# Worked Mutants of an Antibody Fv Against a Tail Tube GTA-gp10-like Protein

The target is the tail tube GTA-gp10-like protein from Rhizobium sp. BK313, possibly one domain of it. The binder is an antibody Fv, one heavy and one light variable domain.

Target sequence: MTKKIDELTDRVRDIDARCSVQELLIAQLLARVGIVTGDPHLFVNGVMQLVGNDLKDAAALVTNKEDAQRAAYALESFASFATMMQQALEVVPKN

Starting binder sequence: VH: QVKLQQSGAEFVKAGASVKLSCKTSGYSFSFQIFHWVKQSPGQGLEWIGEIYASLGVANYNQKFKGKATLTVDKSSSTAYMHLNSLTSEDSAVYYCTSGFWFPDSWGQGTTVTVSS VL: DIELTQSPLSLPVSLGDQASISCTSSQSLLENFLFVFLHWYLQKPGQSPKLLIYTVSNRASGVPDRFSGSGSGTDFTLKISRVEAADLGIYFCSQESLVSTTFGGGTKLEIK

Folding the sequences together gives this model.
Amino acid sequence: MTKKIDELTDRVRDIDARCSVQELLIAQLLARVGIVTGDPHLFVNGVMQLVGNDLKDAAALVTNKEDAQRAAYALESFASFATMMQQALEVVPKN
Amino acid sequence: QVKLQQSGAEFVKAGASVKLSCKTSGYSFSFQIFHWVKQSPGQGLEWIGEIYASLGVANYNQKFKGKATLTVDKSSSTAYMHLNSLTSEDSAVYYCTSGFWFPDSWGQGTTVTVSS
Amino acid sequence: DIELTQSPLSLPVSLGDQASISCTSSQSLLENFLFVFLHWYLQKPGQSPKLLIYTVSNRASGVPDRFSGSGSGTDFTLKISRVEAADLGIYFCSQESLVSTTFGGGTKLEIK
Repeated sequence: MTKKIDELTDRVRDIDARCSVQELLIAQLLARVGIVTGDPHLFVNGVMQLVGNDLKDAAALVTNKEDAQRAAYALESFASFATMMQQALEVVPKN
Repeated sequence: QVKLQQSGAEFVKAGASVKLSCKTSGYSFSFQIFHWVKQSPGQGLEWIGEIYASLGVANYNQKFKGKATLTVDKSSSTAYMHLNSLTSEDSAVYYCTSGFWFPDSWGQGTTVTVSS
Repeated sequence: DIELTQSPLSLPVSLGDQASISCTSSQSLLENFLFVFLHWYLQKPGQSPKLLIYTVSNRASGVPDRFSGSGSGTDFTLKISRVEAADLGIYFCSQESLVSTTFGGGTKLEIK
């Protein structure tokens, strides 16, 4: 039991680190592409709206309990990321 | 707006080490990339390196590898730079700067004076 | 490694003059990385540098429209259409990539 808990803890830490790397990479790509487009507010908000709508539509089609819970986690994670991107946009002048 | 508050001036002897701090206030510490920059008296700006706050992973200018070590403490929202084996060539003003979109915030600078 | 060369090193002006500062990179900023960006800073005496222009031509928050940036590839320019006393100091260009940052040597804008 203790060995399985330690192994699971290590796997959770590994997954958390991988997710943090991917989140940083995605955030940096959004920022740099947004700057290149000449309107970071329009670009980032557009991407957030498109992905958010797709996630909501996919969640509405889910019919079983386990998939519903996974969809809820995905929506919560997306909302958290979108909030951080909105806060980061505050330093960028609007056109 | 992110604000950066750096630690106070350092007056040290050659061969010593110092640890400079850069405390941030504001949002999104984990999205920040902290840079450290050296400005010698009457000289331009030299990039020392960067550290990704979310990962604690640093990338260095080759000139400063072995001289500087960058770390972060997420719980205190503070970035650190450790300089070892100080010589008179290390006497300078050291800036931290940060940003996510672009490097939009600079600390006030920390003067390090190394005596022979 | 990208080197940035600024010209001139010193630029004496009268208030109200137009000023132009050049920054030249040793390599094209477009060809080495997808997202290599050029920024401009002003450092007033006794102060830390302050961002003026990000990504060649975008004014930072609170920067007056008399400041403009332009250029591409290897050649970049900062222009000030009507110099004011508050504009005096040392101007730096910098390049930023995912792996490094480099600064130009600086241009001192000062009164004749």

No affinity has been measured for any design here; structures and outcomes alike are computed predictions. Binder residues are always called heavy or light, and they are numbered sequentially along each chain, not by an antibody scheme.

The site is formed by two target helices and a loop. One helix offers S20, V21, E23, L24, A27, Q28, A31, R32, I35 and V36; the other offers S80, F81, T83, M84, M85, Q87 and A88; the loop runs from E90 to P93. The surface is largely apolar, with charges at E23, R32 and E90. In the starting model, the heavy CDRs cover most of the apolar ground, while light F35, F37 and E96 gather around R32.

Each mutant below is compared with the baseline, meaning the best design so far.

## Heavy W101Y/light F33L

Q: Heavy W101, in CDR-H3, lies against A31, I35, P40, V44, M85, A88, L89 and V92, and its side chain hydrogen-bonds the backbone of A88. Light F33, in CDR-L1, has no steady target contact. What happens when both are replaced?

A: The modelled interaction gets stronger, and both replacements enter the baseline. Y101 keeps most of the apolar contacts and hydrogen-bonds the backbone of M85 instead; L33 still touches nothing steadily. A smaller aromatic ring with a polar hydroxyl probably suits this pocket, but F33L came along too, so the credit is unassigned.

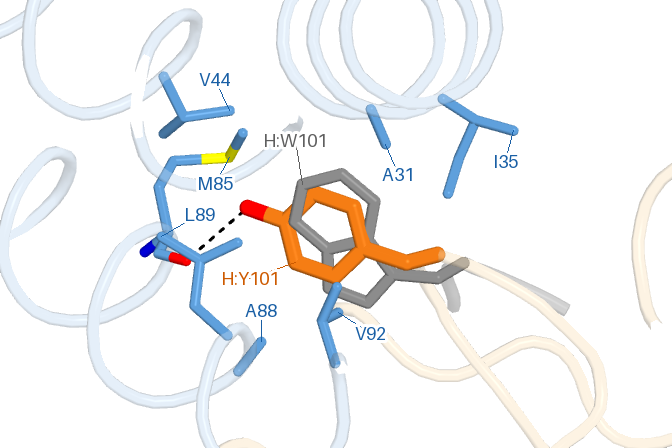
Heavy W101Y, with the old side chain gray, the new one orange and target residues blue, including A31, I35, M85 and A88. Each close-up shows one of several predicted models, with close polar atoms joined by dashes; some don't hold up in repeat predictions, and the text doesn't count them.

## Heavy S28P/light Y54E

Q: Heavy S28, in CDR-H1, touches M84. Light Y54, a framework residue, rests on I35 and P93. Can proline and glutamate take over?

A: Predicted binding is far weaker, so the baseline stands. The model yields no reliable pose, hence no new contacts to read. One plausible factor is the loss of an aromatic ring to a charge beside apolar I35 and P93, though S28P may share the blame.

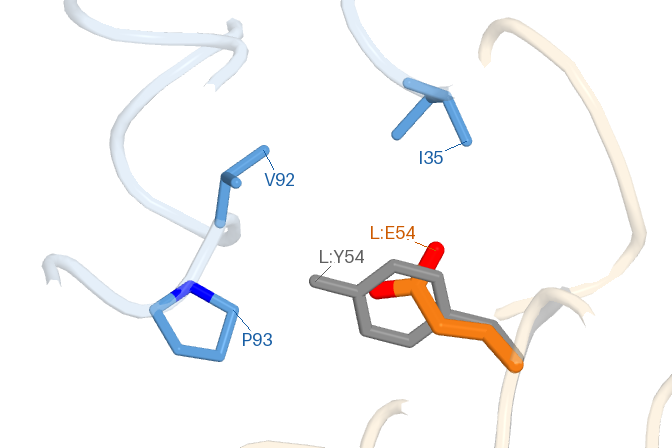
Light Y54E laid onto the earlier design's pose, near target I35, V92 and P93.

## Heavy Y27W/light F37L

Q: Heavy Y27, in CDR-H1, sits against A88. Light F37, in CDR-L1, covers R32, I35 and V36. Does a larger ring on one side and a smaller aliphatic chain on the other help?

A: No: the mutant underperforms the baseline in silico by a wide margin and is set aside. Without a trustworthy pose, the contacts cannot explain why, nor say which replacement matters more.

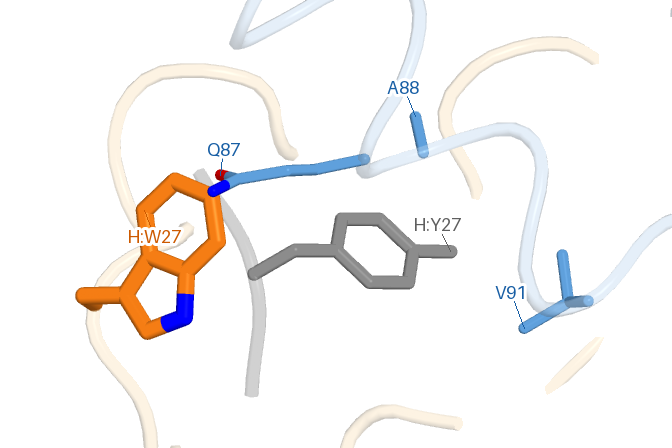
Heavy Y27W laid onto the earlier design's pose, near target Q87, A88 and V91.

## Heavy Y27N/heavy L55K/heavy Y101M

Q: Y27 touches A88; L55, in CDR-H2, lies on S20, V21 and L24; Y101 spans A31, I35, V44, A88, L89 and V92 and bonds to the backbone of M85. What if all three change?

A: Predicted affinity decreases sharply, and the baseline is kept. Again no dependable pose emerges. Placing lysine's charge against V21 and L24 is a likely cost, but three replacements at once leave the shares unknown.

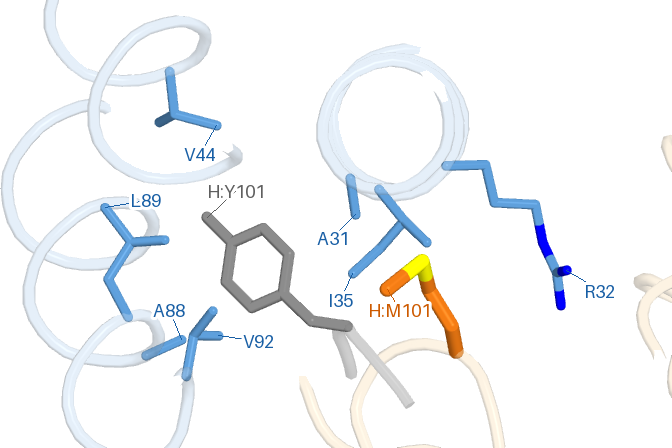
Heavy Y101M laid onto the earlier design's pose, near target A31, R32, I35, A88 and V92.

## Heavy Y101A

Q: Here Y101 changes alone, with the same broad contacts and hydrogen bond at stake. How much rests on this one side chain?

A: A great deal, according to the model: predicted binding is much weaker, and Y101 stays. The pose is no longer reliable. Alanine has neither the ring nor the hydroxyl, so it probably cannot fill the space or make the hydrogen bond. This test isolates the position.

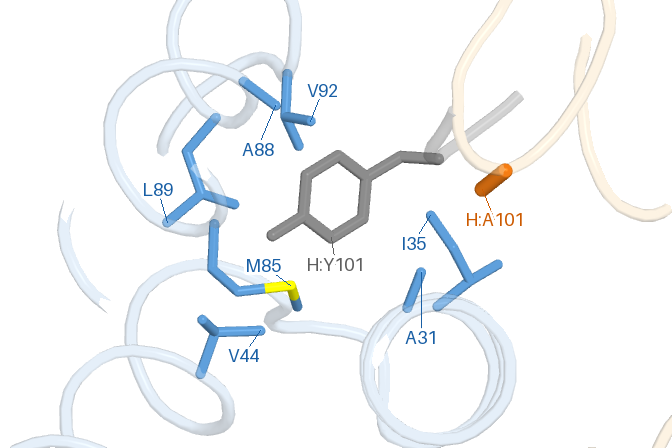
Heavy Y101A laid onto the earlier design's pose, near target A31, I35, M85, A88 and V92.

## Heavy F31L

Q: Heavy F31, in CDR-H1, reaches A27, F81, M84 and M85. Would a smaller, non-aromatic side chain serve as well?

A: It outperforms the baseline in silico, and L31 is carried forward. Curiously, L31 holds on to only M84, so the contact list doesn't explain the gain. What it does show is that the position stays apolar without needing a ring.

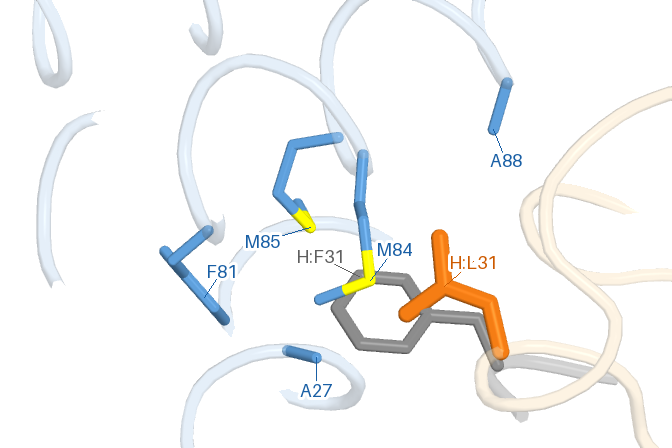
Heavy F31L, near target A27, F81, M84, M85 and A88.

## Heavy Y101W/light S61D

Q: Tryptophan returns in place of Y101, whose contacts run from A31 to V92. Light S61, in CDR-L2, only grazes V91 and P93, and becomes aspartate. Is the wider ring now an advantage?

A: The modelled interaction gets much weaker, and neither replacement is kept. W101 recovers P40 and M85 and hydrogen-bonds the backbone of A88, while D61 merely skims P93. Meanwhile heavy S28 loses M84 and heavy F102 loses V91 and V92. Those losses may outweigh the extra reach, but the two replacements cannot be separated.

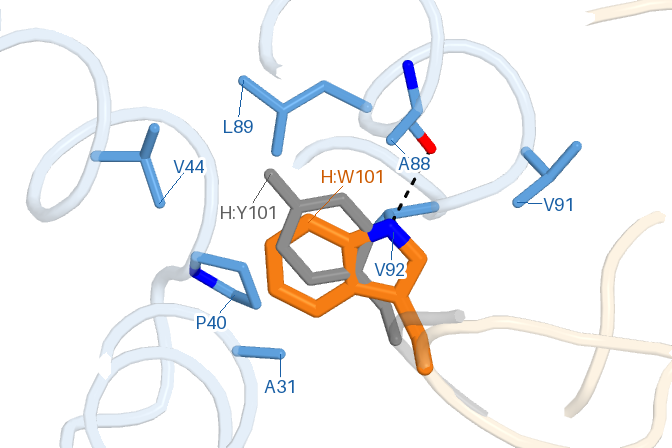
Heavy Y101W, near target A31, P40, V44, A88 and V92.

## Heavy Q32L

Q: Heavy Q32, in CDR-H1, makes no steady target contact. Is it therefore free to become leucine?

A: Not quite, since predicted binding is weaker and Q32 remains. L32 makes no steady contact either; the one recorded change is that heavy Y27 lets go of V91. Swapping a polar side chain for an apolar one may disturb the loop indirectly, though the contacts offer only thin support.

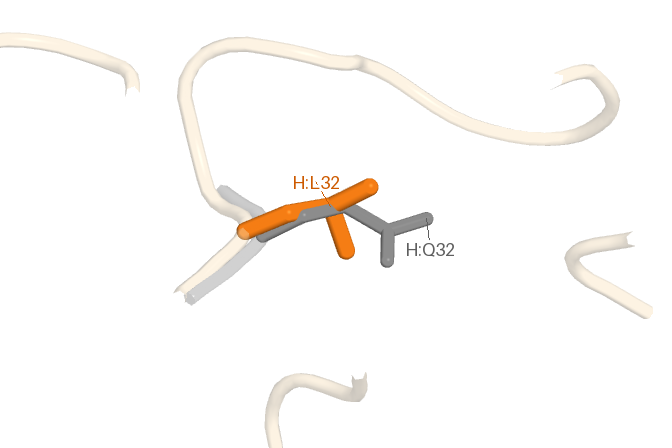
Heavy Q32L, with no target residue close enough to be drawn.

## Heavy Y101M/heavy F102L

Q: Y101 has its broad apolar contacts and hydrogen bond; its CDR-H3 neighbour F102 touches V91 and V92. Can two flexible aliphatic side chains replace two rings?

A: The mutant falls short of the baseline in predicted affinity and is not adopted. M101 keeps A31, A88, L89 and V92 and adds V91, but loses I35, V44 and the hydrogen bond. L102 keeps both valines, and F100 gains Q28. Elsewhere Y27 loses V91, L55 loses S20 and light Y54 loses I35. The missing hydrogen bond may contribute, but the pair was tested together.

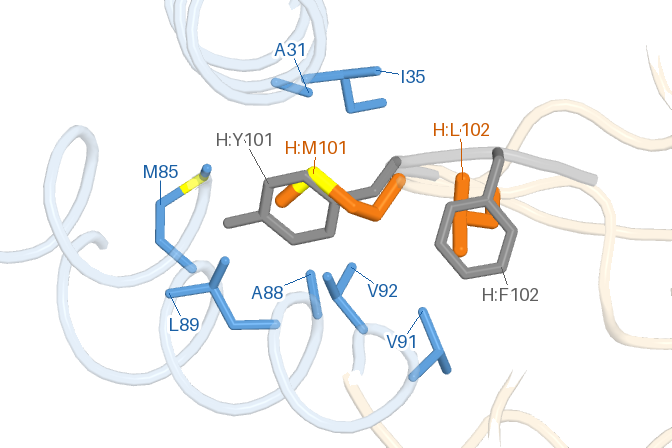
Heavy Y101M/heavy F102L, near target A31, I35, M85, A88, V91 and V92.

## Heavy F100L/heavy Y101I/light F37D

Q: F100, in CDR-H3, lies on A27, A31, M85 and A88. Y101 has its familiar contacts, and light F37 covers R32, I35 and V36. What do two aliphatics and an acid do together?

A: Predicted affinity increases, and all three join the baseline. The whole pose shifts. L100 keeps A27, M85 and A88, and its backbone bonds to Q28; I101 now meets A31 and R32; D37 forms a salt bridge with R32. Around them, the backbones of heavy Q1 and Y27 bond to E90 and Q87, and L31 reaches E23, while Y27 loses A88 and V91 and F102 loses V91. Opposite charges at D37 and R32 offer a sensible partial reason, but no replacement can claim the gain alone.

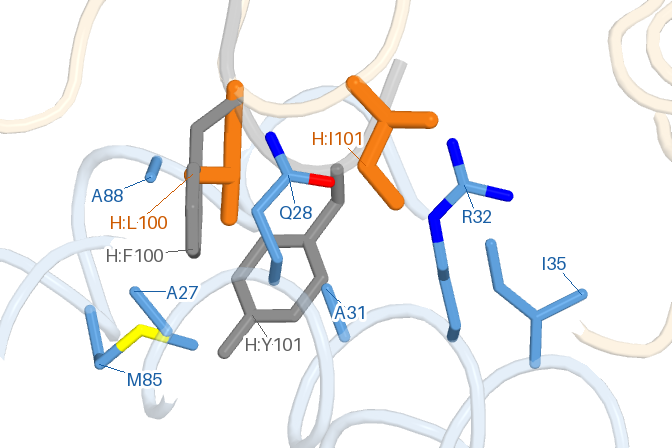
Heavy Y101I and heavy F100L, with the old binder laid onto the new pose, near target A27, Q28, A31, R32 and A88.

## Light F35V

Q: Light F35, in CDR-L1, touches R32 and I35. Does it need its ring?

A: Apparently not much: predicted binding is about level, so the baseline keeps F35. V35 still meets I35 but loses R32. The smaller apolar side chain probably preserves enough of the contact.

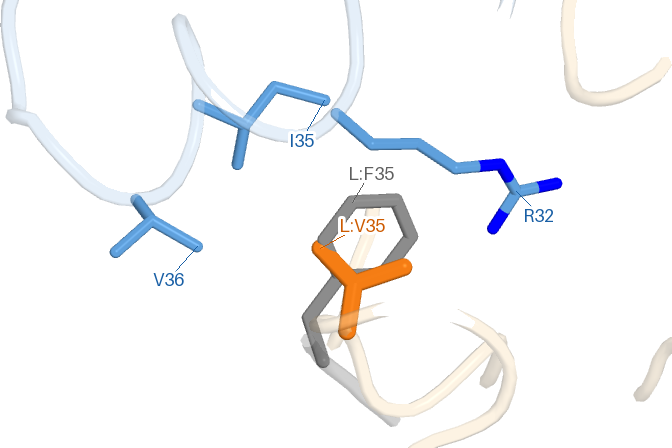
Light F35V, near target R32, I35 and V36.

## Light Y54V

Q: In the shifted pose, light Y54 touches I35. Will valine, also able to make apolar contacts, hold the spot?

A: It underperforms heavily in silico, and Y54 stays. V54 has no steady target contact, probably because it is too small to reach. Heavy L55, L100 and F102 pick up A17, M84 and I35 respectively, yet the backbone bonds from Q1 to E90 and Y27 to Q87 disappear, as does L31's contact with E23.

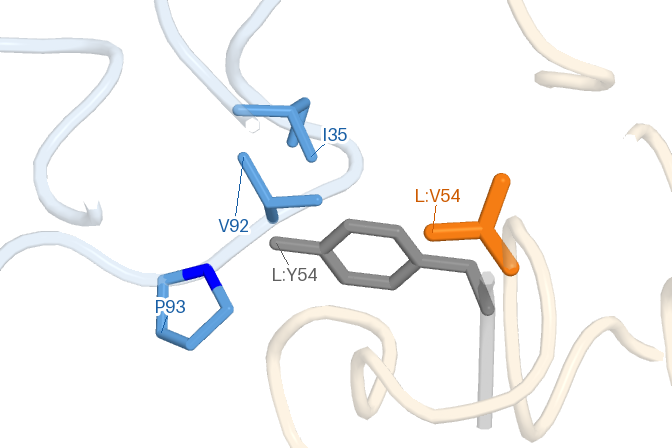
Light Y54V, near target I35, V92 and P93.

## Heavy L55M/heavy I101E/light Y54I

Q: L55 rests on S20 and V21, I101 on A31 and R32, and light Y54 on I35. Could glutamate exploit R32 while the other two stay apolar?

A: The modelled interaction is far weaker, and the baseline is unchanged. No credible pose appears, so no salt bridge to R32 can be claimed. Losing the ring at Y54 is a reasonable suspect, but the triple change proves nothing about any one position.

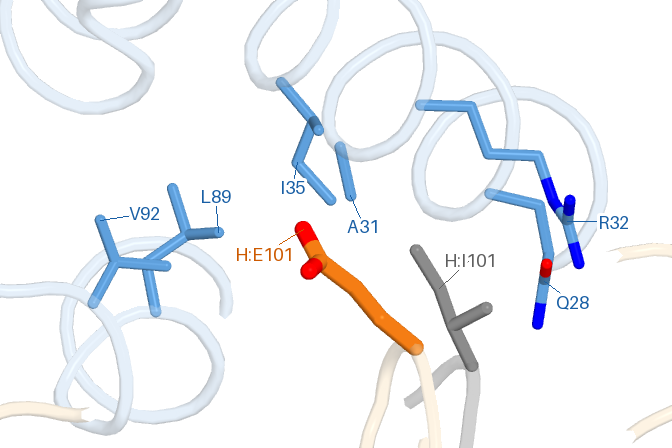
Heavy I101E laid onto the earlier design's pose, near target Q28, A31, R32, I35 and V92.

## Heavy G26L/heavy S30R

Q: Both sit in CDR-H1. G26 has no steady target contact, and S30 only brushes E23 and M84. Is there unused potential here?

A: Predicted binding is stronger, and both replacements are kept. L26 now lies against Q87, while R30 contacts M84 and forms a salt bridge with E23, a natural match of opposite charges. Heavy K3 pairs with E90 and Y27 hydrogen-bonds S80, though Q1 loses its backbone bond to E90 and L31 loses M85. The pair shares the credit.

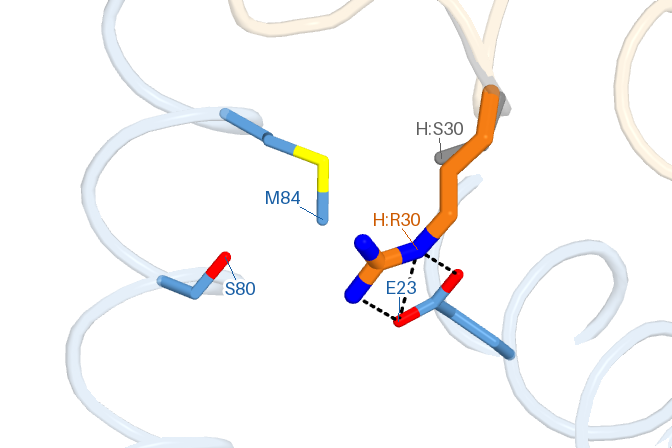
Heavy S30R, near target E23, S80 and M84.

## Heavy L26G/heavy I101W

Q: L26 touches Q87, and I101 touches A31 and R32. What if glycine returns at 26 and tryptophan at 101?

A: Predicted affinity drops steeply, so both are rejected. G26's backbone bonds to Q87; W101 hydrogen-bonds the backbone of A27 and lies on A31, A88 and L89. Q1 regains its backbone bond to E90 and F102 gains V91, but K3 loses its salt bridge with E90 and Y27 loses S80. Those polar losses may matter; which replacement causes them is unresolved.

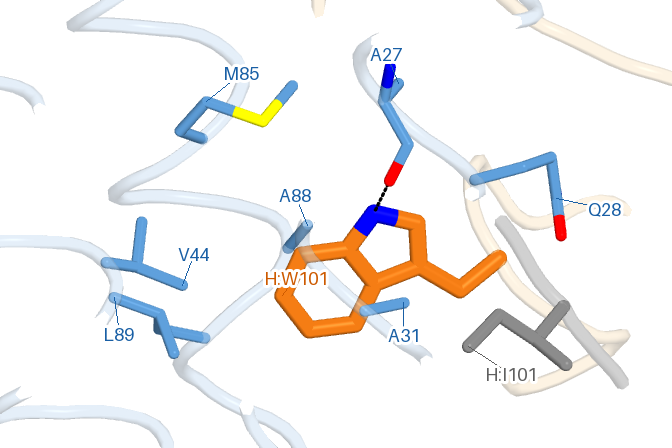
Heavy I101W, near target A27, Q28, A31, M85, A88 and L89.

## The final design

The best design is the baseline after heavy G26L/heavy S30R. It also carries heavy F31L, F100L and W101I (reached through Y101), plus light F33L and F37D. Its predicted binding is far stronger than the start's, with a confidently modelled interface.

Final binder sequence: VH: QVKLQQSGAEFVKAGASVKLSCKTSLYSFRLQIFHWVKQSPGQGLEWIGEIYASLGVANYNQKFKGKATLTVDKSSSTAYMHLNSLTSEDSAVYYCTSGLIFPDSWGQGTTVTVSS VL: DIELTQSPLSLPVSLGDQASISCTSSQSLLENLLFVDLHWYLQKPGQSPKLLIYTVSNRASGVPDRFSGSGSGTDFTLKISRVEAADLGIYFCSQESLVSTTFGGGTKLEIK

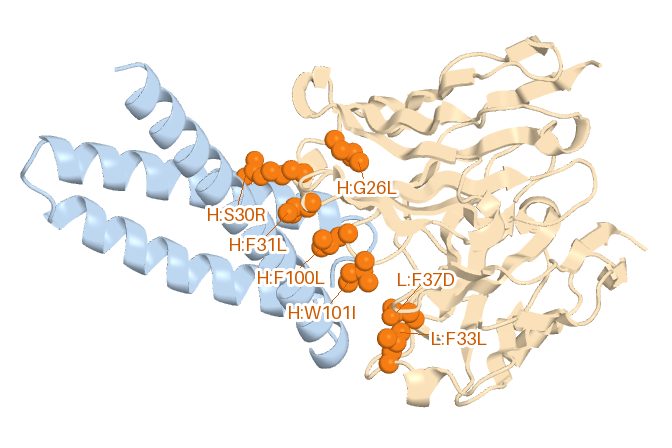
The whole final complex, with the target pale blue, the binder pale orange and the side chains that differ from the start as orange spheres.

## What this target wants from a binder

The predictions favor apolar side chains over the helices, with charges placed only where a partner waits. Heavy L31, L55 and L100 fit the apolar ground. Of these, only F31L was tested alone; lysine and methionine at 55 failed in company.

Heavy 101 needs real apolar bulk, since alanine alone fails badly. The best choice depends on the pose: tyrosine serves the earlier one and isoleucine the shifted one, while tryptophan, methionine and glutamate appear only in losing combinations.

Light Y54 is the clearest aromatic anchor. Valine alone fails there, and glutamate and isoleucine fail in company. Light 35 is more forgiving, and heavy Q32 is better left polar even without a target contact.

For charges, the models favor heavy R30 facing E23, light D37 facing R32 and heavy K3 facing E90, though the first two arrived alongside other replacements. Heavy Y27 and S28 and light S61 also make hydrogen bonds in the final model, and every replacement tried there sits in a losing mutant, never alone. The safest reading is to keep them, avoid unpaired charge on the apolar surface, and test uncertain positions one at a time.